A lone arginine stands out beside a run of small alanines at this binding site on RlpA, a probable endolytic peptidoglycan transglycosylase from bacteria. The site spans a helical surface, neighbouring loops and a stretch of strand, and the binder is a nanobody. Every structure and binding outcome here comes from computation, and none has been measured.

Target sequence: MSTGSCGASYYGEPQMTASGERFNPAAMTAAHKTLPLGSKVRVTNPNNGESVTVRINDRGPYVGGRCLDLSRAAFAAIGNIGAGVMRVKYEVLGR

Starting nanobody: DVQLQASGGGSVQAGGSLRLSCVASQNIDRFLVMGWYRQVPGSQRERVALIYVEGTEYAGSVEGRFTISRDNAKNSIYLQMNNLKPEDSAVYYCRANYNTDYWGQGTQVTVSS

Structure prediction before any mutation:
């Protein structure tokens, strides 16, 4: 079981995801550089203690200090869209 | 712009029920996330329930007791609150988000033991 923390942001542009899905800003999904597609990850905002579970369906981000790009819905579930980025804790769950 | 009107609060004894309503001034199909939050004076606002296209989320403290629902035809979301506890006493706010957050004015819920 893997845990960690990193910067998270949300998708800037629509595109096909690495899993072959059309990007859906309303779905609870995220991009990660290396986690298997289909992985479930619990993402927690430590500032408010709120969590959301996302399914990894894409690759990236490739920016130092960030390891997750969330859908807009997932980001909004635990944070303020206007912030653009937040530090998160994450826990990789079973499938 | 978007305005949210929350209502349905009140006073009940522990074990009772209330149903909160939140009516939006525009079609709610446009929002990615809507939900209910609550705040006790001196504390930060906390998430109670969310509703989005793929499902719902609940705070652990209300799971099994509260149900969020949506009626697109009435531009409304609801929070059915059952088996209320004194710890549920707070001002309840509705939220809607697409590109920015919209918040209602809040409705007071008071649960007496």
């Amino acid at each position: 079981m893997s845990t960690g923390s990193c910067g998270a942001s949300y998708y800037g542009e629509p595109q096909m995801t690495a899993s072959g899905e059309r990007f859906n800003p309303a779905a609870m999904t995220a991009a990660h550089k290396t986690l298997p597609l289909g992985s479930k990850v619990r993402v927690t905002n430590p500032n408010n203690g709120e969590s959301v579970t996302v399914r990894i369906n894409d690759r990236g981000p490739y920016v130092g200090g960030r390891c997750l790009d969330l859908s807009r819905a997932a980001f909004a579930a635990i944070g303020n869209i206007g912030a653009g980025v937040m530090r998160v804790k994450y826990e990789v769950l079973g499938r | 712009d978007v305005q949210l009107q929350a209502s349905g609060g009140g006073s009940v004894q522990a074990g009772g029920s209330l149903r909160l309503s939140c009516v939006a001034s525009q079609n709610i199909d446009r929002f990615l996330v809507m939900g209910w939050y609550r705040q006790v004076p001196g504390s930060q606002r906390e998430r109670v329930a969310l509703i989005y296209v793929e499902g719902t989320e609940y705070a652990g403290s209300v799971e099994g007791r509260f149900t969020i629902s949506r009626d697109n035809a009435k531009n409304s979301i609801y929070l059915q609150m059952n088996n209320l506890k004194p710890e549920d006493s707070a001002v309840y706010y509705c939220r809607a988000n697409y590109n920015t957050d919209y918040w209602g004015q809040g409705t007071q819920v008071t649960v007496s033991s």

Residues are numbered sequentially along each chain, not by an antibody scheme. At the start, the nanobody's CDR1 loop lies against the target's Pro25, Ala26, Arg72 and Ala73. CDR2 covers target residues Ala26 to Met28 and Ala77, while CDR3 meets Arg72 and Ala76. The nanobody's framework Arg47 hydrogen-bonds to the target's Glu50, Ser51 and Ala77. Each trial alters the current lead, the best design so far, and is compared with it.

## Trial 1: CDR3

Do glutamate in place of the binder's Arg95 and leucine in place of its Tyr98 make a better or a worse binder?

Result: A far worse one, by prediction, with no reliable pose. In the lead, Arg95 hydrogen-bonds to the backbone of target Ala76, and Tyr98 bonds through its own backbone to target Arg72. Glutamate cannot donate arginine's hydrogen bond, a plausible cause, though either substitution could contribute.

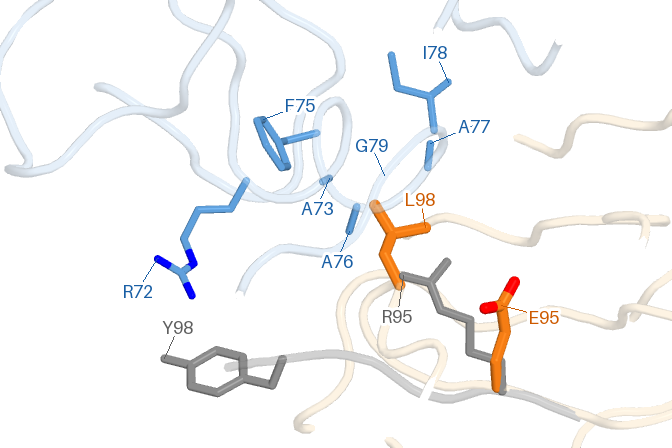
Glu95 and Leu98 laid onto the earlier pose near target Arg72 and Ala76, with old side chains gray, new ones orange and target residues blue. These views use one predicted model apiece and draw its polar contacts as dashes; only those that persist from model to model count as bonds in the text.

## Trial 2: CDR1 and CDR2

What would you anticipate from threonine in place of the binder's Val33 and aspartate in place of its Val53?

Result: A steep predicted decline, and no dependable pose. The valines rest on target Ala73 and Ala26, respectively. Alanine's methyl group offers polar side chains nothing to bond with, which may explain the loss.

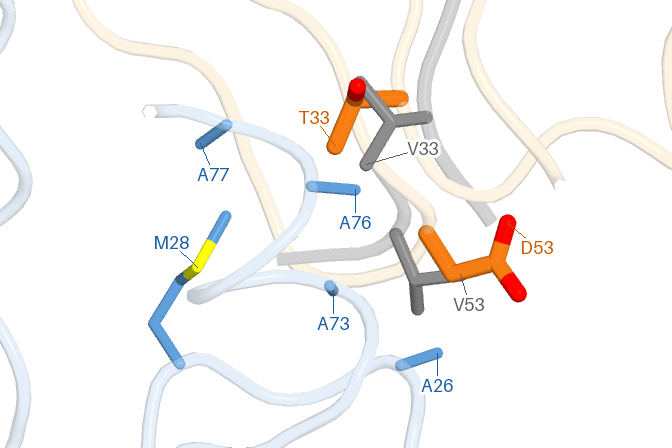
Thr33 and Asp53 with target Ala26 and Ala73.

## Trial 3: CDR2

Is methionine in place of the binder's Leu50 likely to strengthen binding?

Result: No, it is predicted to weaken it, and the pose becomes uncertain. Leu50 sits against target Ala77. Methionine is also hydrophobic, but its flexible, unbranched chain may settle less well there.

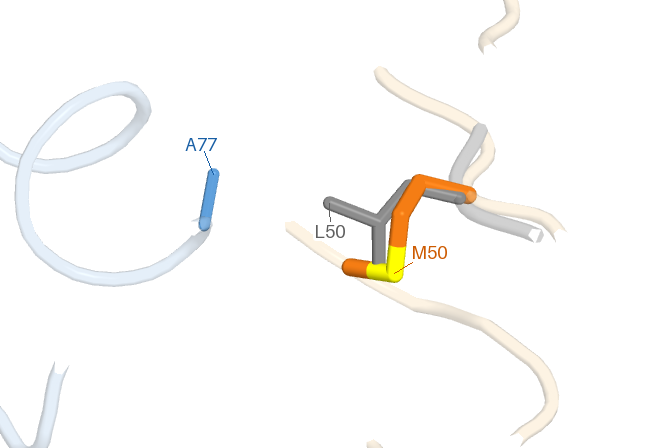
Met50 with target Ala77.

## Trial 4: CDR2

Could asparagine in place of the binder's Tyr52 give a tighter hold?

Result: Yes, the modelled hold is tighter, and this variant becomes the lead. Tyrosine leans on target Met28. Asparagine keeps that contact here and adds a hydrogen bond to the backbone of target Ala26. A compact amide may suit this loop better than a bulky ring.

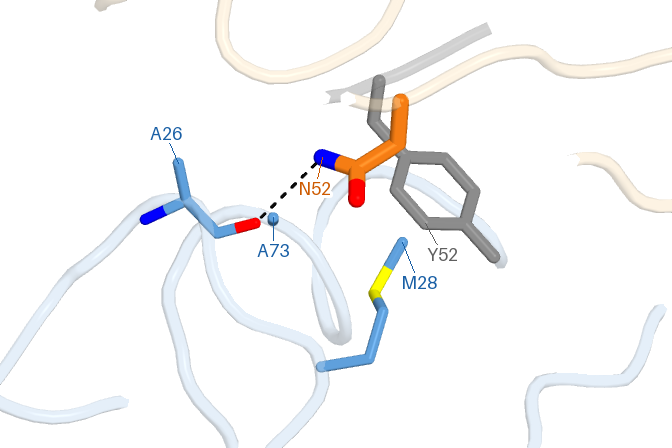
Asn52 with target Ala26 and Met28.

## Trial 5: CDR2 and CDR3

What do isoleucine in place of the binder's Glu57 and leucine in place of its Asn97 do to the strength of the complex?

Result: They strengthen it in the prediction, and both carry forward. Asn97 lies on target Ala76, whereas leucine reaches target Ile81, a natural hydrophobic partner. Binder Arg95 now nestles against Ala76, while binder Leu32 loses contact with target Ala73. Position 57 only grazes the target before and after. The leucine offers the clearer explanation, but it is not tested alone.

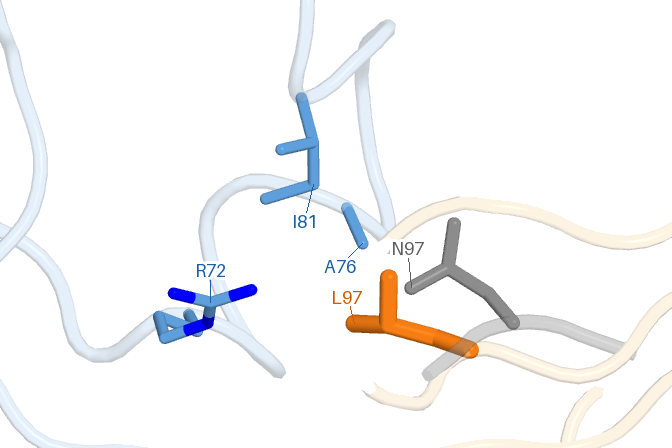
Leu97 with target Arg72, Ala76 and Ile81.

## Trial 6: CDR2

Would lysine in place of the binder's Val53 and arginine in place of its Glu54 hurt its grip?

Result: Yes, binding is expected to weaken. Lysine gives up valine's contact with target Ala26. Arginine lies across target Ala26 and Ala27 but lacks glutamate's hydrogen bond to the Met28 backbone, probably because it cannot accept one. Binder Val33 also leaves target Ala73.

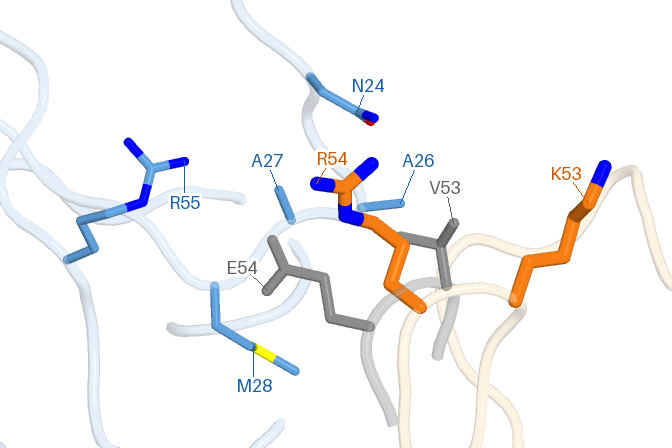
Lys53 and Arg54 with target Ala26, Ala27 and Met28.

## Trial 7: CDR1

Is the binder better or worse with glutamate in place of its Leu32 and glutamine in place of its Val33?

Result: Worse, as computed. Glu32 keeps leucine's contacts with target Pro25, Ala26 and Arg72 and adds a salt bridge to that arginine. Gln33 stays on target Ala73 and hydrogen-bonds to its backbone. These gains do not explain the decline; perhaps stripping water from polar groups costs more than the bonds return.

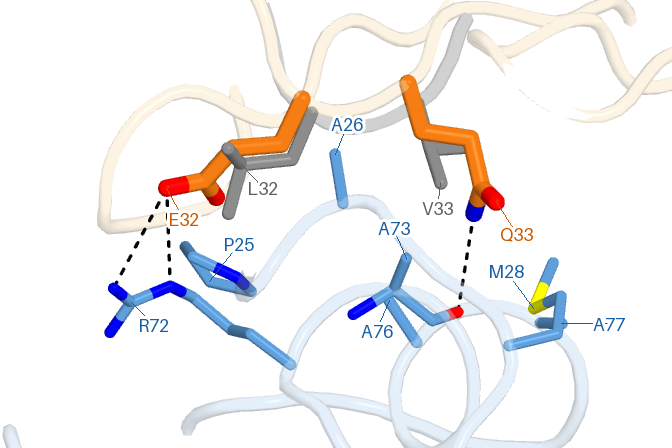
Glu32 and Gln33 with target Pro25, Ala26, Arg72 and Ala73.

## Trial 8: CDR2

If you tried isoleucine in place of the binder's Asn52, what would you expect?

Result: A decline in predicted binding. Isoleucine presses on target Met28 but cannot supply asparagine's hydrogen bond to the Ala26 backbone. That bond appears useful in this lead, since new contacts from binder Gln44 to target Asn48 and binder Glu54 to Met28 do not compensate.

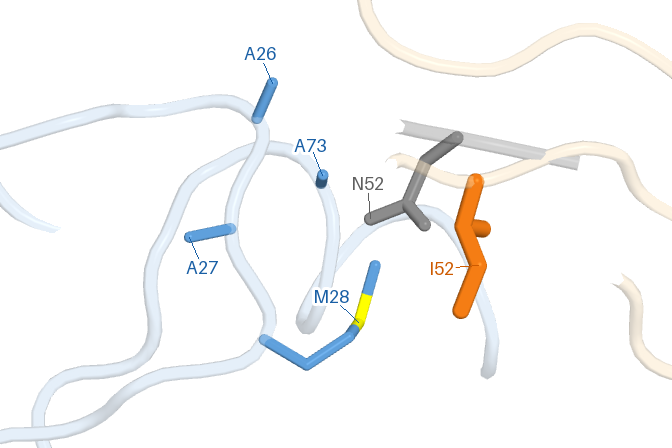
Ile52 with target Ala26 and Met28.

## Trial 9: CDR2

Is glutamine in place of the binder's Val53 likely to improve binding?

Result: No, it is predicted to be neutral, and the lead stands. Glutamine has no lasting contact where valine touches target Ala26, and binder Val33 slips off target Ala73. Neither contact seems essential.

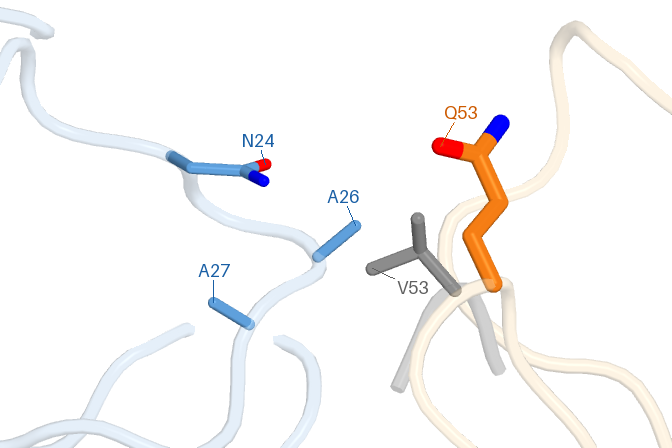
Gln53 with target Asn24, Ala26 and Ala27.

## Trial 10: CDR3

Could leucine in place of the binder's Arg95 and methionine in place of its Tyr98 tighten the hold?

Result: No, the predicted hold is much looser, without a trustworthy pose. Arg95 lies on target Ala76 and hydrogen-bonds to the backbones of Ala76 and Gly79, which leucine's side chain cannot do. Tyr98 only brushes target Arg72, so losing Arg95 is the likelier cause.

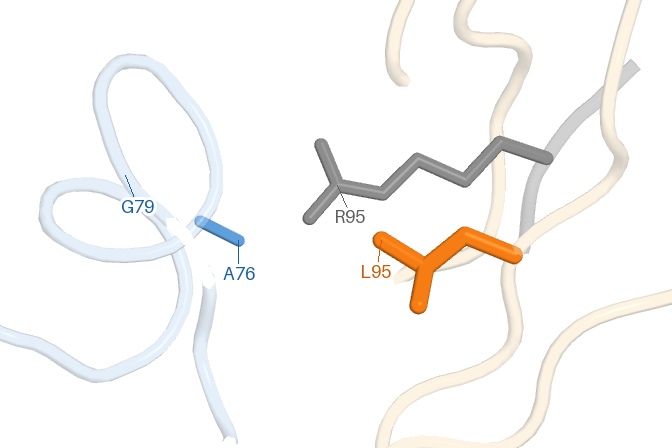
Leu95 with target Ala76 and Gly79.

## Trial 11: CDR2 and CDR3

What happens to the complex with aspartate in place of both the binder's Asn52 and its Tyr98?

Result: It is modelled as far weaker, with no convincing pose. Aspartate resembles asparagine in shape but lacks the amide that can donate a hydrogen bond to the target's Ala26 backbone. It may even repel a carbonyl there. Tyr98 merely skims target Arg72, though its replacement could also matter.

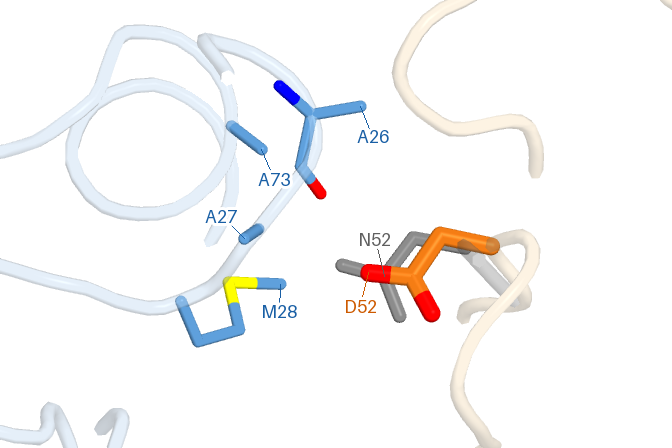
Asp52 laid onto the earlier pose beside target Ala26 and Met28.

## Trial 12: CDR3

Would isoleucine in place of the binder's Arg95 and tryptophan in place of its Leu97 hurt the grip?

Result: Yes, severely in the prediction, and no credible pose emerges. Isoleucine cannot reproduce arginine's bonds to target Ala76 and Gly79. Tryptophan may also be too large for leucine's place against target Ile81, but the two effects cannot be separated.

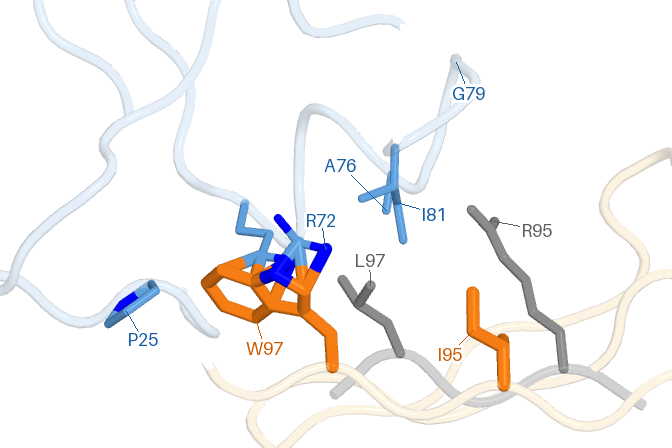
Ile95 and Trp97 with target Ala76, Gly79 and Ile81.

## Trial 13: CDR2

Does methionine in place of both Asn52 and Val53 make the nanobody a better or a worse binder?

Result: A worse one, according to the model. Met53 keeps valine's contact with target Ala26. Met52 trades the Ala26 backbone bond for contact with target Met28, an exchange like that in trial 8 and perhaps similarly costly in this lead.

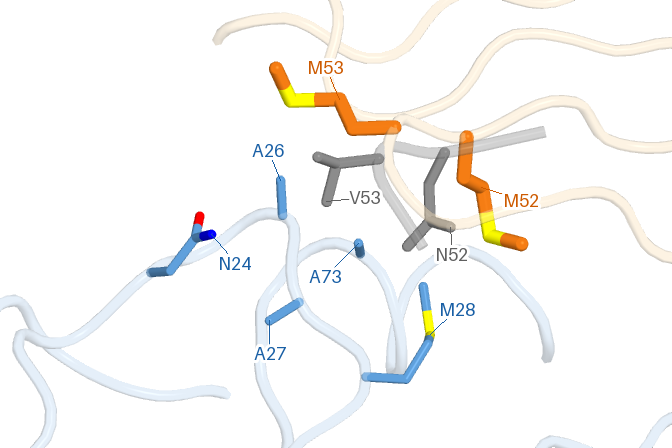
Met52 and Met53 with target Ala26 and Met28.

## Trial 14: CDR1 and CDR2

What would you anticipate from arginine in place of the binder's Val33 and isoleucine in place of its Glu54?

Result: A large predicted decline, with the pose left in doubt. Arginine brings bulk and charge to where valine meets target Ala73. Glu54 rests on target Ala27 and bonds to the Met28 backbone, a bond isoleucine's side chain cannot make. Either change could be responsible.

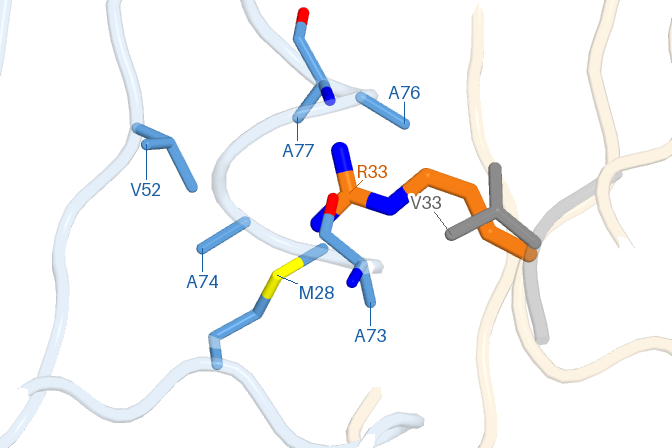
Arg33 laid onto the earlier pose beside target Ala73, Ala76 and Ala77.

## Trial 15: CDR1 and CDR2

Are leucine in place of the binder's Val33 and isoleucine in place of its Val53 likely to strengthen binding?

Result: Yes, the prediction improves, and both join the lead. Position 33 shifts its contact from target Ala73 to Ala76, while position 53 stays on target Ala26. Slightly larger hydrophobic side chains may fill the space above these alanines better, though neither substitution can claim the gain alone.

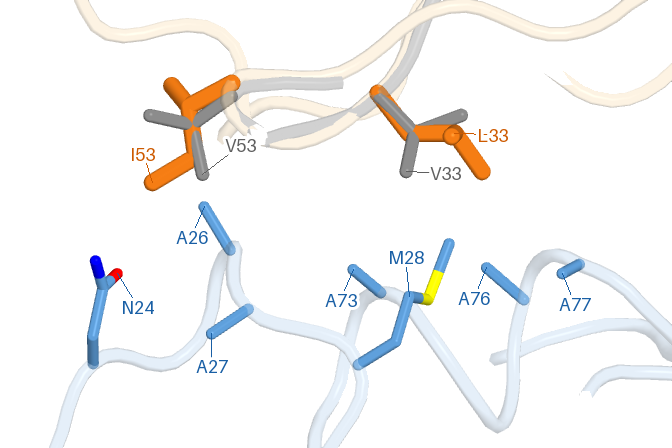
Leu33 and Ile53 with target Ala26, Ala73 and Ala76.

## Trial 16: CDR3

Could phenylalanine in place of the binder's Tyr98 and tyrosine in place of its Thr100 give a tighter hold?

Result: No, the computed hold stays similar, and neither is kept. Neither original residue touches the target consistently in this lead, nor does Tyr100. Phe98 hydrogen-bonds to target Arg72 through its own backbone, which needs no particular side chain. Both positions seem peripheral.

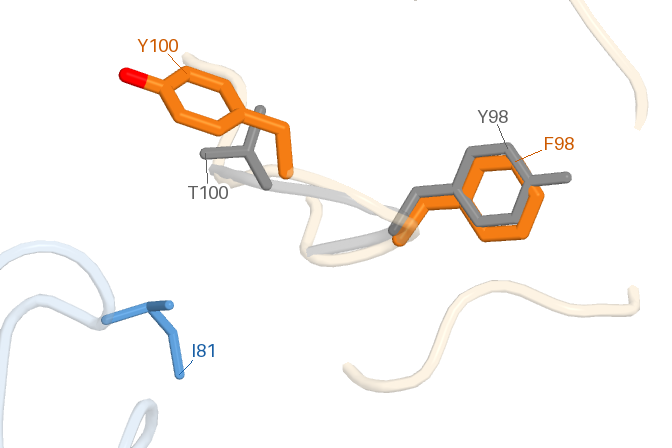
Phe98 and Tyr100 with target Ile81.

## Trial 17: CDR2

What does isoleucine in place of the binder's Asn52 do to the complex, now that Leu33 and Ile53 are present?

Result: Nothing notable is predicted, so Asn52 stays. The bond to target Ala26 again gives way to contact with Met28. This time, binder Leu33 also reaches target Ala73 and Ala77, and binder Ile53 reaches Ala27. That added packing may offset the loss seen in trial 8, so a substitution's effect can depend on its neighbours.

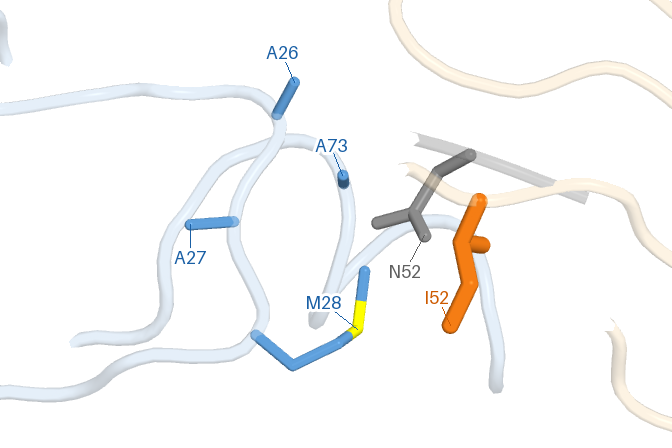
Ile52 with target Ala26, Ala27 and Met28.

## Trial 18: CDR2 and CDR3

Would methionine in place of the binder's Leu50 and aspartate in place of its Tyr98 hurt its grip?

Result: Yes, the modelled grip weakens. Met50 retains leucine's contact with target Ala77, and Asp98 just brushes target Arg72, where tyrosine has no stable contact. Binder Leu33 and Leu97 even gain contacts with target Ala73 and Ala76. The contacts leave the decline unexplained, although methionine also fares poorly alone in trial 3.

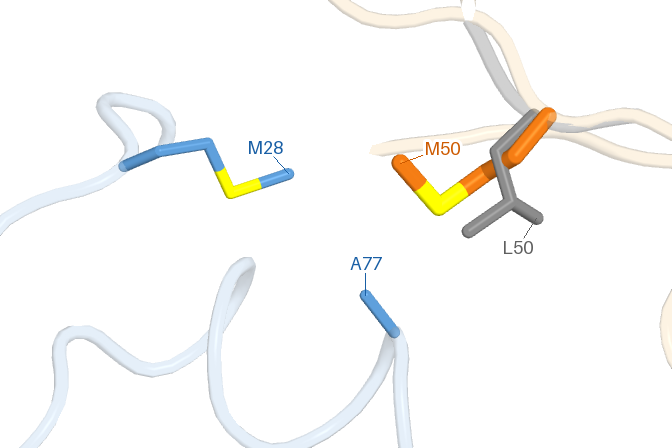
Met50 with target Met28 and Ala77.

## Trial 19: CDR3

Does threonine in place of the binder's Arg95 make a better or a worse binder?

Result: A far worse one, by prediction. Threonine appears too short to reach target Ala76 and Gly79 and keeps no lasting contact. Binder Leu32 and Ile53 also leave target Ala26, and binder Glu54 swaps its bond to target Met28 for one to Asn24. A new salt bridge from binder Arg47 to target Glu50 does not rescue it. This lone substitution suggests that Arg95 steadies the wider interface.

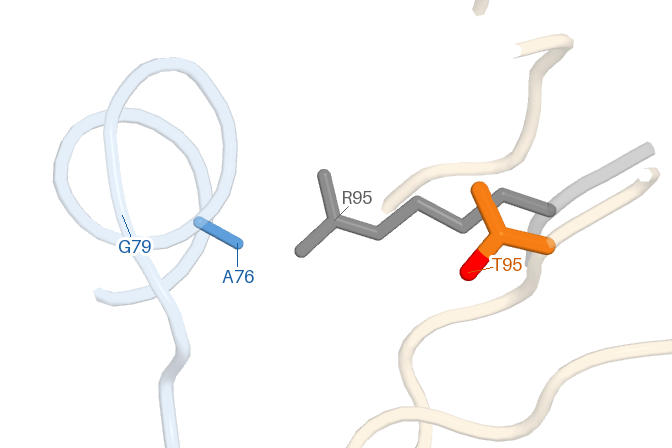
Thr95 with target Ala76 and Gly79.

## What this target wants

The best design is the lead from trial 15, carrying Leu33, Asn52, Ile53, Ile57 and Leu97. It is predicted to bind far better than the start, with a confidently modelled interface.

Final nanobody: DVQLQASGGGSVQAGGSLRLSCVASQNIDRFLLMGWYRQVPGSQRERVALINIEGTIYAGSVEGRFTISRDNAKNSIYLQMNNLKPEDSAVYYCRALYNTDYWGQGTQVTVSS

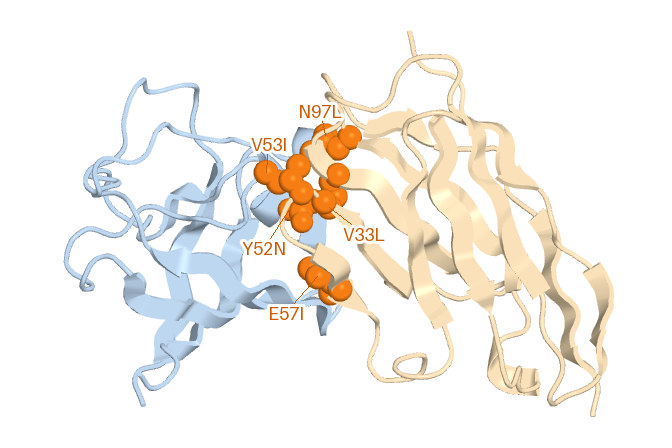
The whole final complex, with the target pale blue, the binder pale orange and side chains that differ from the start as orange spheres.

The predictions favor hydrogen bonds to the target's backbone, above all from binder Arg95 to Ala76 and Gly79. Every variant lacking that arginine fares far worse. Against the target loop, they favor binder Glu54 bonding to Met28 and Asn52 bonding to Ala26, though isoleucine matches Asn52 once Leu33 and Ile53 are present. The binder's framework also takes part, with Arg47 at target Glu50, Ser51 and Ala77, and Gln44 at target Asn47 and Asn48, but neither is varied.

Around these bonds, the predictions favor medium-sized, branched hydrophobic side chains: binder Leu32 against target Pro25, Ala26 and Arg72, Leu33 on Ala76, Leu50 on Ala77, Ile53 on Ala26, and Leu97 against Arg72 and Ile81. Binder position 53 also tolerates glutamine, and positions 98 and 100 allow some freedom.

They disfavor methionine at binder position 50 and, on the evidence of paired substitutions, polar or charged residues at 32 and 33 and new charges at 52 and 53. Even the variant with a salt bridge to the target's prominent Arg72 is predicted to bind less well than the lead with leucine resting against it.